A minibinder against a DUF4365 domain-containing protein from Planktothrix

Target sequence: MSQLYQFSQNLAIGKQGEWQMIIFFIWLGFTQVELEEVYQHQLERQGYPLIVDVSDRPDYQEQEIDLLLYNHPDKCPISVEVKKQPSALKWGNLFFQITNHRGDPGWGDKSNAHYFAFIVPDSEILLVKRSKLSALTRKHQFQLKTMDNGEEGLLIPVSDVRNICDPDKIIPIPKLA

Starting binder: MKLEPGEYYNLIVIDEDGEETEYTIYNMYDLQVKLIEAKAAGNRAIVEIVKDGKVLETITLRR

Structure prediction before any mutation:
Amino acid sequence: MSQLYQFSQNLAIGKQGEWQMIIFFIWLGFTQVELEEVYQHQLERQGYPLIVDVSDRPDYQEQEIDLLLYNHPDKCPISVEVKKQPSALKWGNLFFQITNHRGDPGWGDKSNAHYFAFIVPDSEILLVKRSKLSALTRKHQFQLKTMDNGEEGLLIPVSDVRNICDPDKIIPIPKLA
Amino acid sequence: MKLEPGEYYNLIVIDEDGEETEYTIYNMYDLQVKLIEAKAAGNRAIVEIVKDGKVLETITLRR
């Protein structure tokens, strides 16, 4: 199995969560634009709300931010970090990373996003305020899990995360009906 | 968001009667246009990323 094939597969997995969120926001009425186009929309005061994918930009990668949502020309954007949780449907827990596979602070402690968008495949998207999730992890002693690749994180029951979501931020995505 | 080489979108639009219309779409701009049209018509939609005849990812969009 070639090293190039394995790298390509890993990259595709990492990007696929952002595409789902972009499609979902377009469905809600957002227009996807490039970051460089936002200034013109602001000047013209047209085309809102806007969504921008910044996940490939180094300064946003450093902040753990994937998406910017511009709801109004006079307001700062809302930032979103997308985390796909492929095992959450079966096991009932989200993985909230504290230490990444390199031993550095994980996205759970590092992110500057306003919201996490947790994608539970074939079930739901939980769009949760980062500040509320951080407060939950400080209030409760969730199980610490060390993964085979050296990642460490908290196992947070999906129900506990759902309980701190605003009801309109819990979006069903069931398998094909 | 950009598709990798060989990837395309499959869009399935589902009306109130459950009738499905499928579209093969090769870029985000054309997909966005179709999604706006489907939403305005009150339809549901399913978007898939497809490569080599395999569905790689799916999202279901409710009315």

All structures and binding outcomes described here were computed, and none was measured.

The first variant combined the binder changes M1→F, Q32→K and E57→K, and was predicted to bind worse than the starting design. Originally, M1 lay against the target's W19 and I22, binder Q32 hydrogen-bonded to the backbone of the target's own Q32, and E57 formed a salt bridge with target K84. A lysine at 57 could repel K84, but the variant had no reliable modelled pose, and no single change could be blamed.

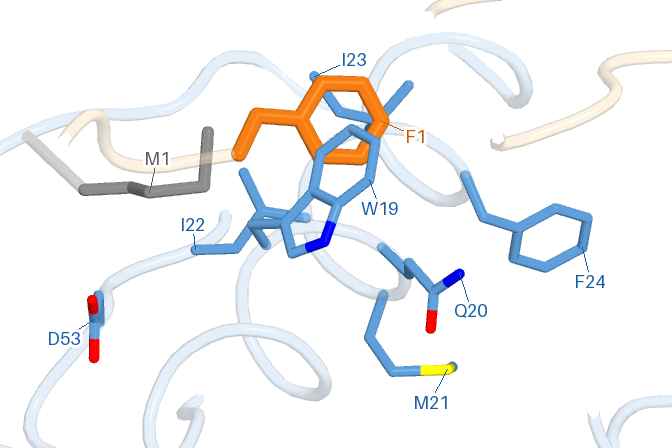
M1→F overlaid on the earlier pose near target W19, I22 and D53, with the old side chain gray, the new one orange and target residues blue. Each close-up shows one of several predicted models, with close polar atoms joined by dashes; a bond that most other predictions lack is treated as absent in the text.

Q32→N, L35→A and E57→D together also came out behind the start in the prediction. Each shortened a side chain that had reached the target, including helix residue L35, which rested on target I26 and W27. Lost reach was a plausible cause, although the model could not place this variant with confidence.

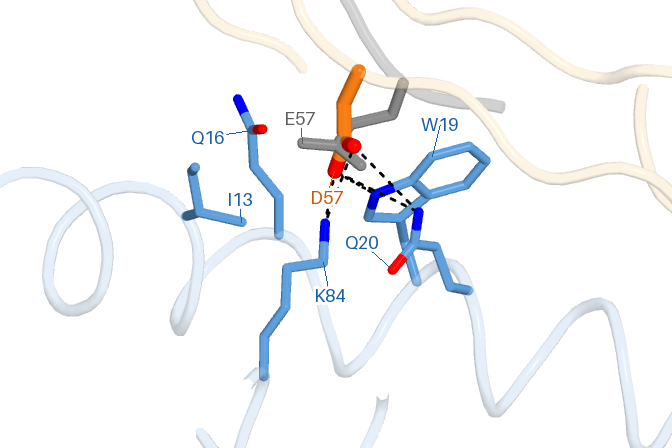
E57→D beside target Q16, W19, Q20 and K84.

With M28→L, Q32→Y and E57→I, the binder was less likely to bind, by the model. M28 had only grazed the target, whereas the other changes replaced hydrogen-bonding side chains with bulkier or greasier ones. No dependable pose emerged, and the starting design remained the current lead.

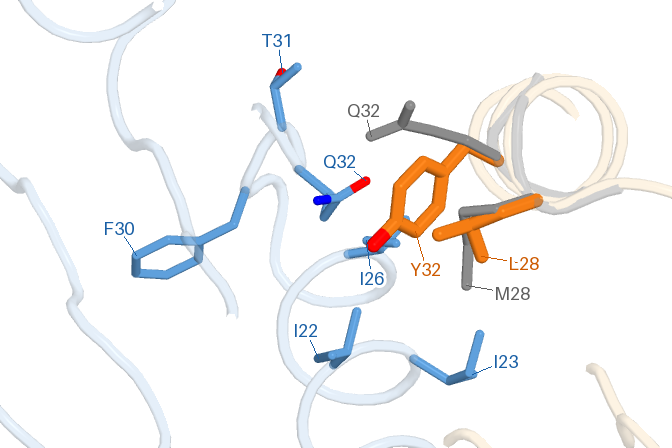
Q32→Y and M28→L overlaid on the earlier pose near target I22, I23, I26 and Q32.

M1→S alone was predicted to bind better and became the current lead. Methionine's nonpolar contact with target W19 and I22 gave way to backbone hydrogen bonds with W19 and D53. Binder M28 also settled against target I22, while binder T58 lost a backbone hydrogen bond to target Q20. The small terminal residue may have let the binder seat itself differently.

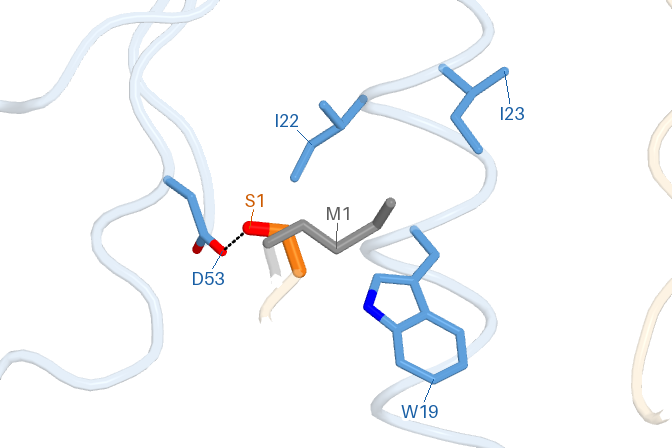
M1→S beside target W19, I22 and D53.

E57→P came out behind the current lead in the prediction. Proline still touched target Q16 but could not keep the salt bridge to K84. Binder T58 regained its bond to target Q20, while S1 lost its bond to target W19. Proline has neither a polar side chain nor a backbone NH, which probably made it a poor fit at this point in the strand.

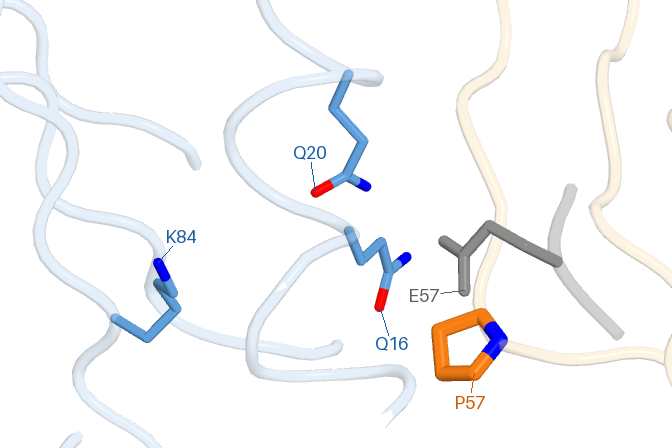
E57→P beside target Q16, Q20 and K84.

The pair L35→I and E57→Q was predicted to bind far worse. Glutamine removed the charge facing target K84, and isoleucine put a branch close to the helix backbone where leucine had met target I26 and W27. Either could have mattered, and there was no trustworthy pose to decide between them.

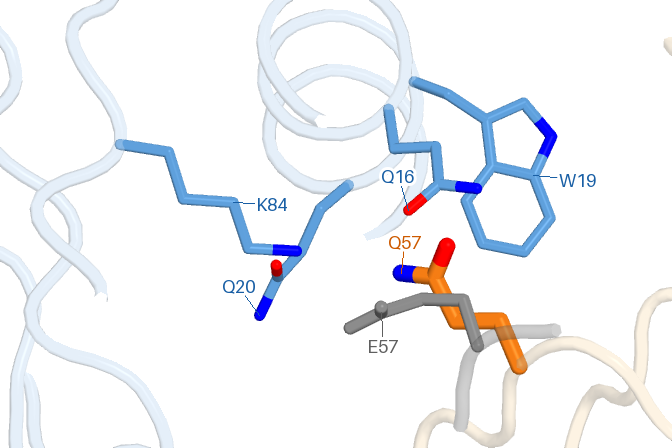
E57→Q beside target Q16, W19, Q20 and K84.

L61→E left the binder far less likely to bind, by the model. Leucine had lain against target I23 and W27. The new pose was uncertain, but the likely explanation was the cost of stripping water from a carboxylate and pressing it against a hydrophobic surface.

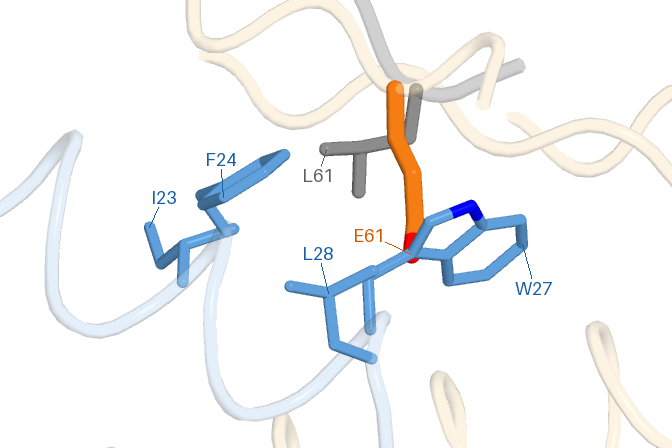
L61→E overlaid on the earlier pose near target I23, F24, W27 and L28.

R44→N came out ahead in the prediction and was carried forward. Arginine had only brushed target W27, and asparagine made no consistent contact with the target, so the contacts did not explain the gain.

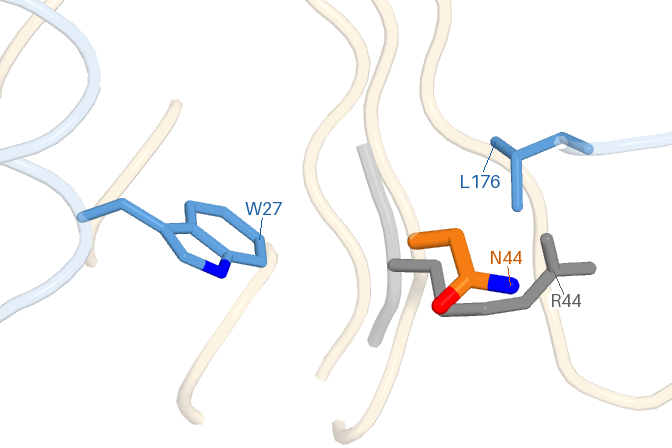
R44→N near target W27 and L176.

A variant carrying E57→K, I59→V and L61→F was predicted to bind far worse. It reversed the charge near target K84, shortened the side chain lying on Q20 and I23, and enlarged the one on I23, F24 and W27. Staying hydrophobic may not have been enough at 59 and 61, but the model found no convincing pose, and the charge reversal could also have been responsible.

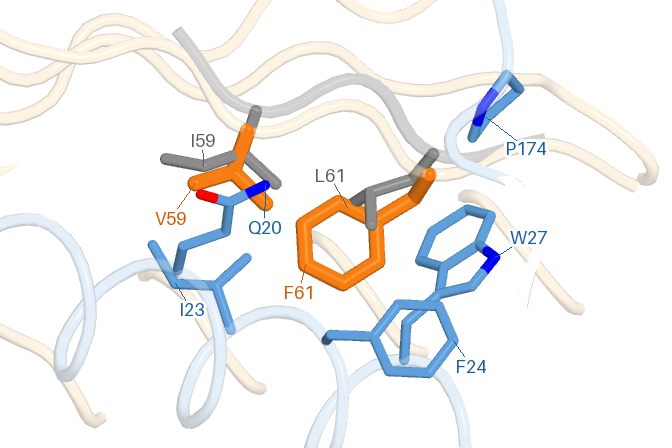
L61→F and I59→V overlaid on the earlier pose near target Q20, I23, F24 and W27.

V47→A, E57→N and T58→E were together predicted to bind better, giving a new current lead. N57 gave up the salt bridge to target K84 but hydrogen-bonded to the backbone of Q16 and lay against W19. E58 made a backbone hydrogen bond to target Q20, despite bringing its charge near D122. Position 47 shifted its contact from target I23 to W19, while binder Y9 reached W19 and L35 reached I23. The salt bridge was thus dispensable in this setting, though no single change could take the credit.

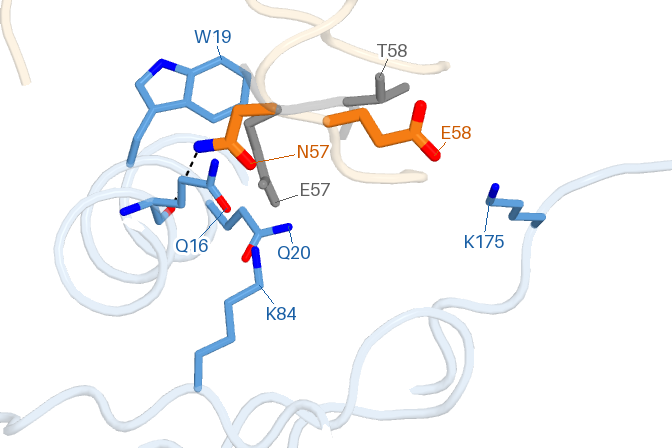
E57→N and T58→E near target Q16, W19, Q20 and K84.

The conservative pair K39→R and E48→D came out behind in the prediction. Arginine kept lysine's hydrogen bond to the backbone of target W27 and added contact with L28, while position 48 stayed marginal. Elsewhere, binder Q32 lost its hydrogen bond to the target backbone, which may have outweighed the added contact.

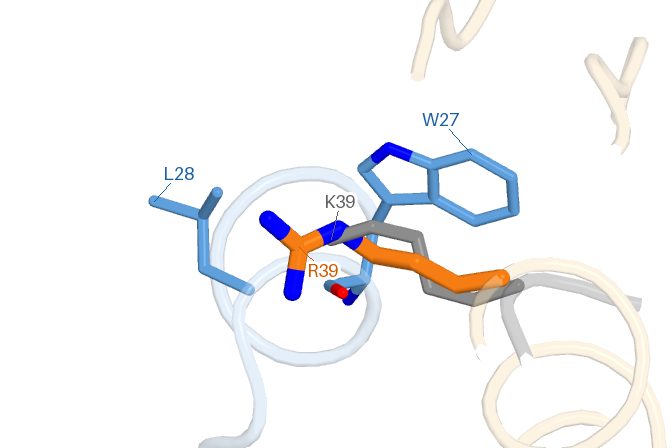
K39→R beside target W27 and L28.

A47→I, I49→Y and I59→Q made the binder far less likely to bind, by the model. I47 and Y49 both touched target W19, and Q59 gained a hydrogen bond to Q20 but lost isoleucine's contact with W19. Binder L31 and L35 both came away from target I23. Extra bulk may have displaced the helix, or glutamine may have been too polar for a place beside I23.

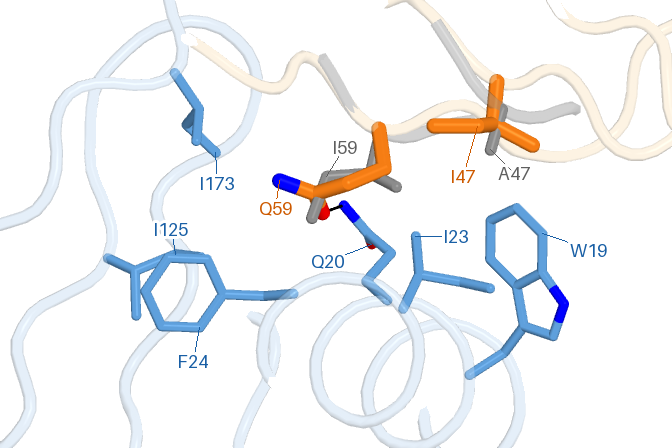
I59→Q and A47→I near target W19, Q20, I23 and F24.

The combination of E20→K, E48→R and R62→A was predicted to bind better and became the current lead. K20 and R48 made only glancing contact with target A177 and W19, respectively. A62 kept the backbone hydrogen bond to target W27 and now touched P174. Binder T60 also reached P174, and I14 and N44 reached L176. A closer fit to the target's C-terminal loop probably helped, although the changes were not tested separately.

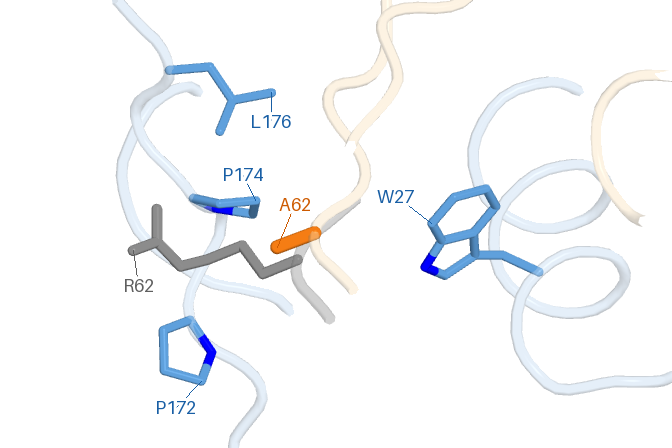
R62→A near target W27, P174 and L176.

Restoring methionine with S1→M left predicted binding about the same, and serine was retained. The backbone hydrogen bond to target D53 was exchanged for contact with E18, W19 and I22. Serine's earlier advantage therefore seemed to depend on the rest of the binder.

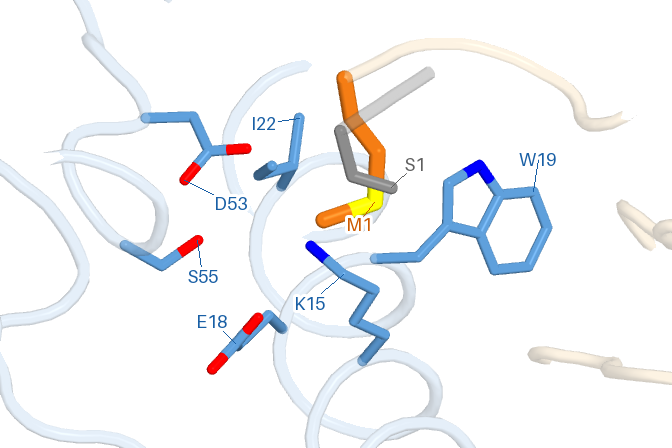
S1→M near target E18, W19, I22 and D53.

S1→A with K39→E came out far behind in the prediction. Alanine preserved the backbone bond to target D53 and touched W19. Glutamate still lay against target W27 but lost the hydrogen bond to its backbone. That made K39→E the likelier cause, since lysine can donate a hydrogen bond to a backbone carbonyl and a charged glutamate cannot.

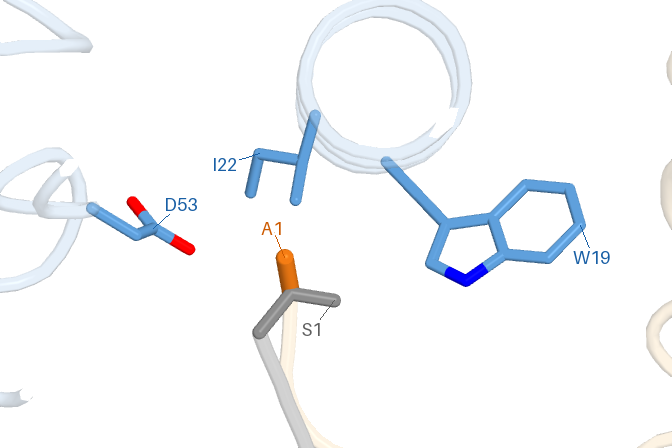
S1→A beside target W19, I22 and D53.

With T60→P and R63→A, the binder was more likely to bind, by the model, and both changes were kept. Proline retained threonine's contacts with target P174 and L176 and added I173, while position 63 still only skimmed W27. Unlike the proline at 57, this one faced a nonpolar stretch that plausibly suited its ring, though removing the arginine may also have contributed.

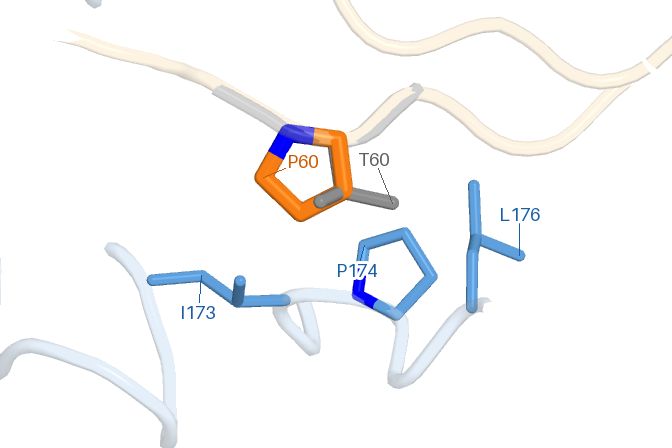
T60→P beside target I173, P174 and L176.

R48→Q and A63→P came out about level in the prediction and were not adopted. Position 48 remained at the fringe of target W19. P63 rested against target W27, but binder L61 lost contact with I23, so the gain and loss may have cancelled.

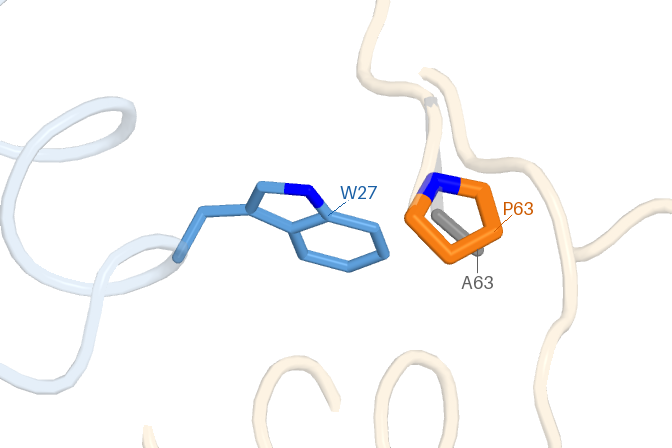
A63→P beside target W27.

Q32→F was predicted to bind worse. Phenylalanine kept the contact with target I26 but lost both the contact with T31 and the hydrogen bond to the backbone of target Q32. Binder S1 also lost its bond to target D53. This isolated change suggested that glutamine's amide was worth more here than additional hydrophobic surface.

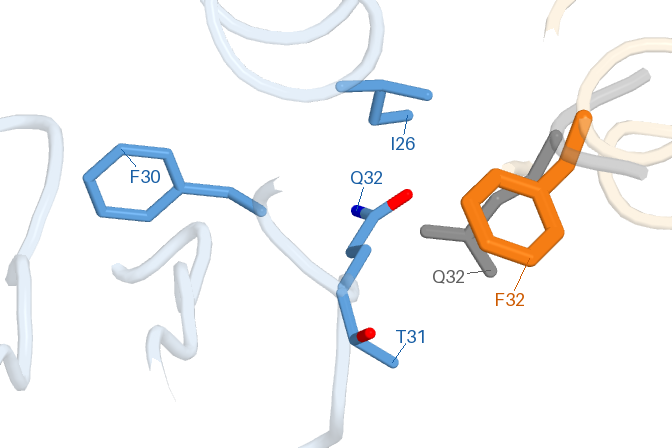
Q32→F near target I26, F30, T31 and Q32.

The best design overall was the lead established by T60→P and R63→A, which also carried M1→S, E20→K, R44→N, V47→A, E48→R, E57→N, T58→E and R62→A. It had a confidently modelled interface and was predicted to bind far better than the start.

Final binder: SKLEPGEYYNLIVIDEDGEKTEYTIYNMYDLQVKLIEAKAAGNNAIARIVKDGKVLNEIPLAA

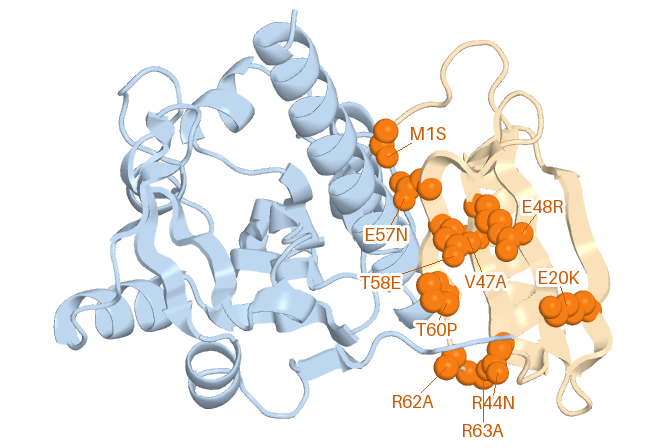
The whole final complex, with the target pale blue, the binder pale orange and side chains that differ from the start shown as orange spheres.

The predictions favored a binder that covered the target's hydrophobic helical face at W19, I23, I26 and W27 with well-fitted nonpolar side chains. Binder L35, I59 and L61 carried this surface, with Y9, A47 and I49 around target W19 and A38 and A45 against W27. At the target's C-terminal loop, they favored compact residues, P60 and A62, with binder I14 and I46 against target L176.

Around this core, the model preferred hydrogen bonds to the target backbone: binder Q32 to target Q32, K39 to W27 and N57 to Q16. The binder's own backbone added bonds from positions 56, 58 and 62 to target Q16, Q20 and W27, while position 1 accepted either serine or methionine.

The clearest things to avoid, by the predictions, were a negative charge at binder position 61, an aromatic ring in place of the amide at 32, and proline at 57. An acid at 39, a polar residue at 59, extra bulk at 47 and 49, and replacements for L35 were also suspect, but appeared only alongside other changes.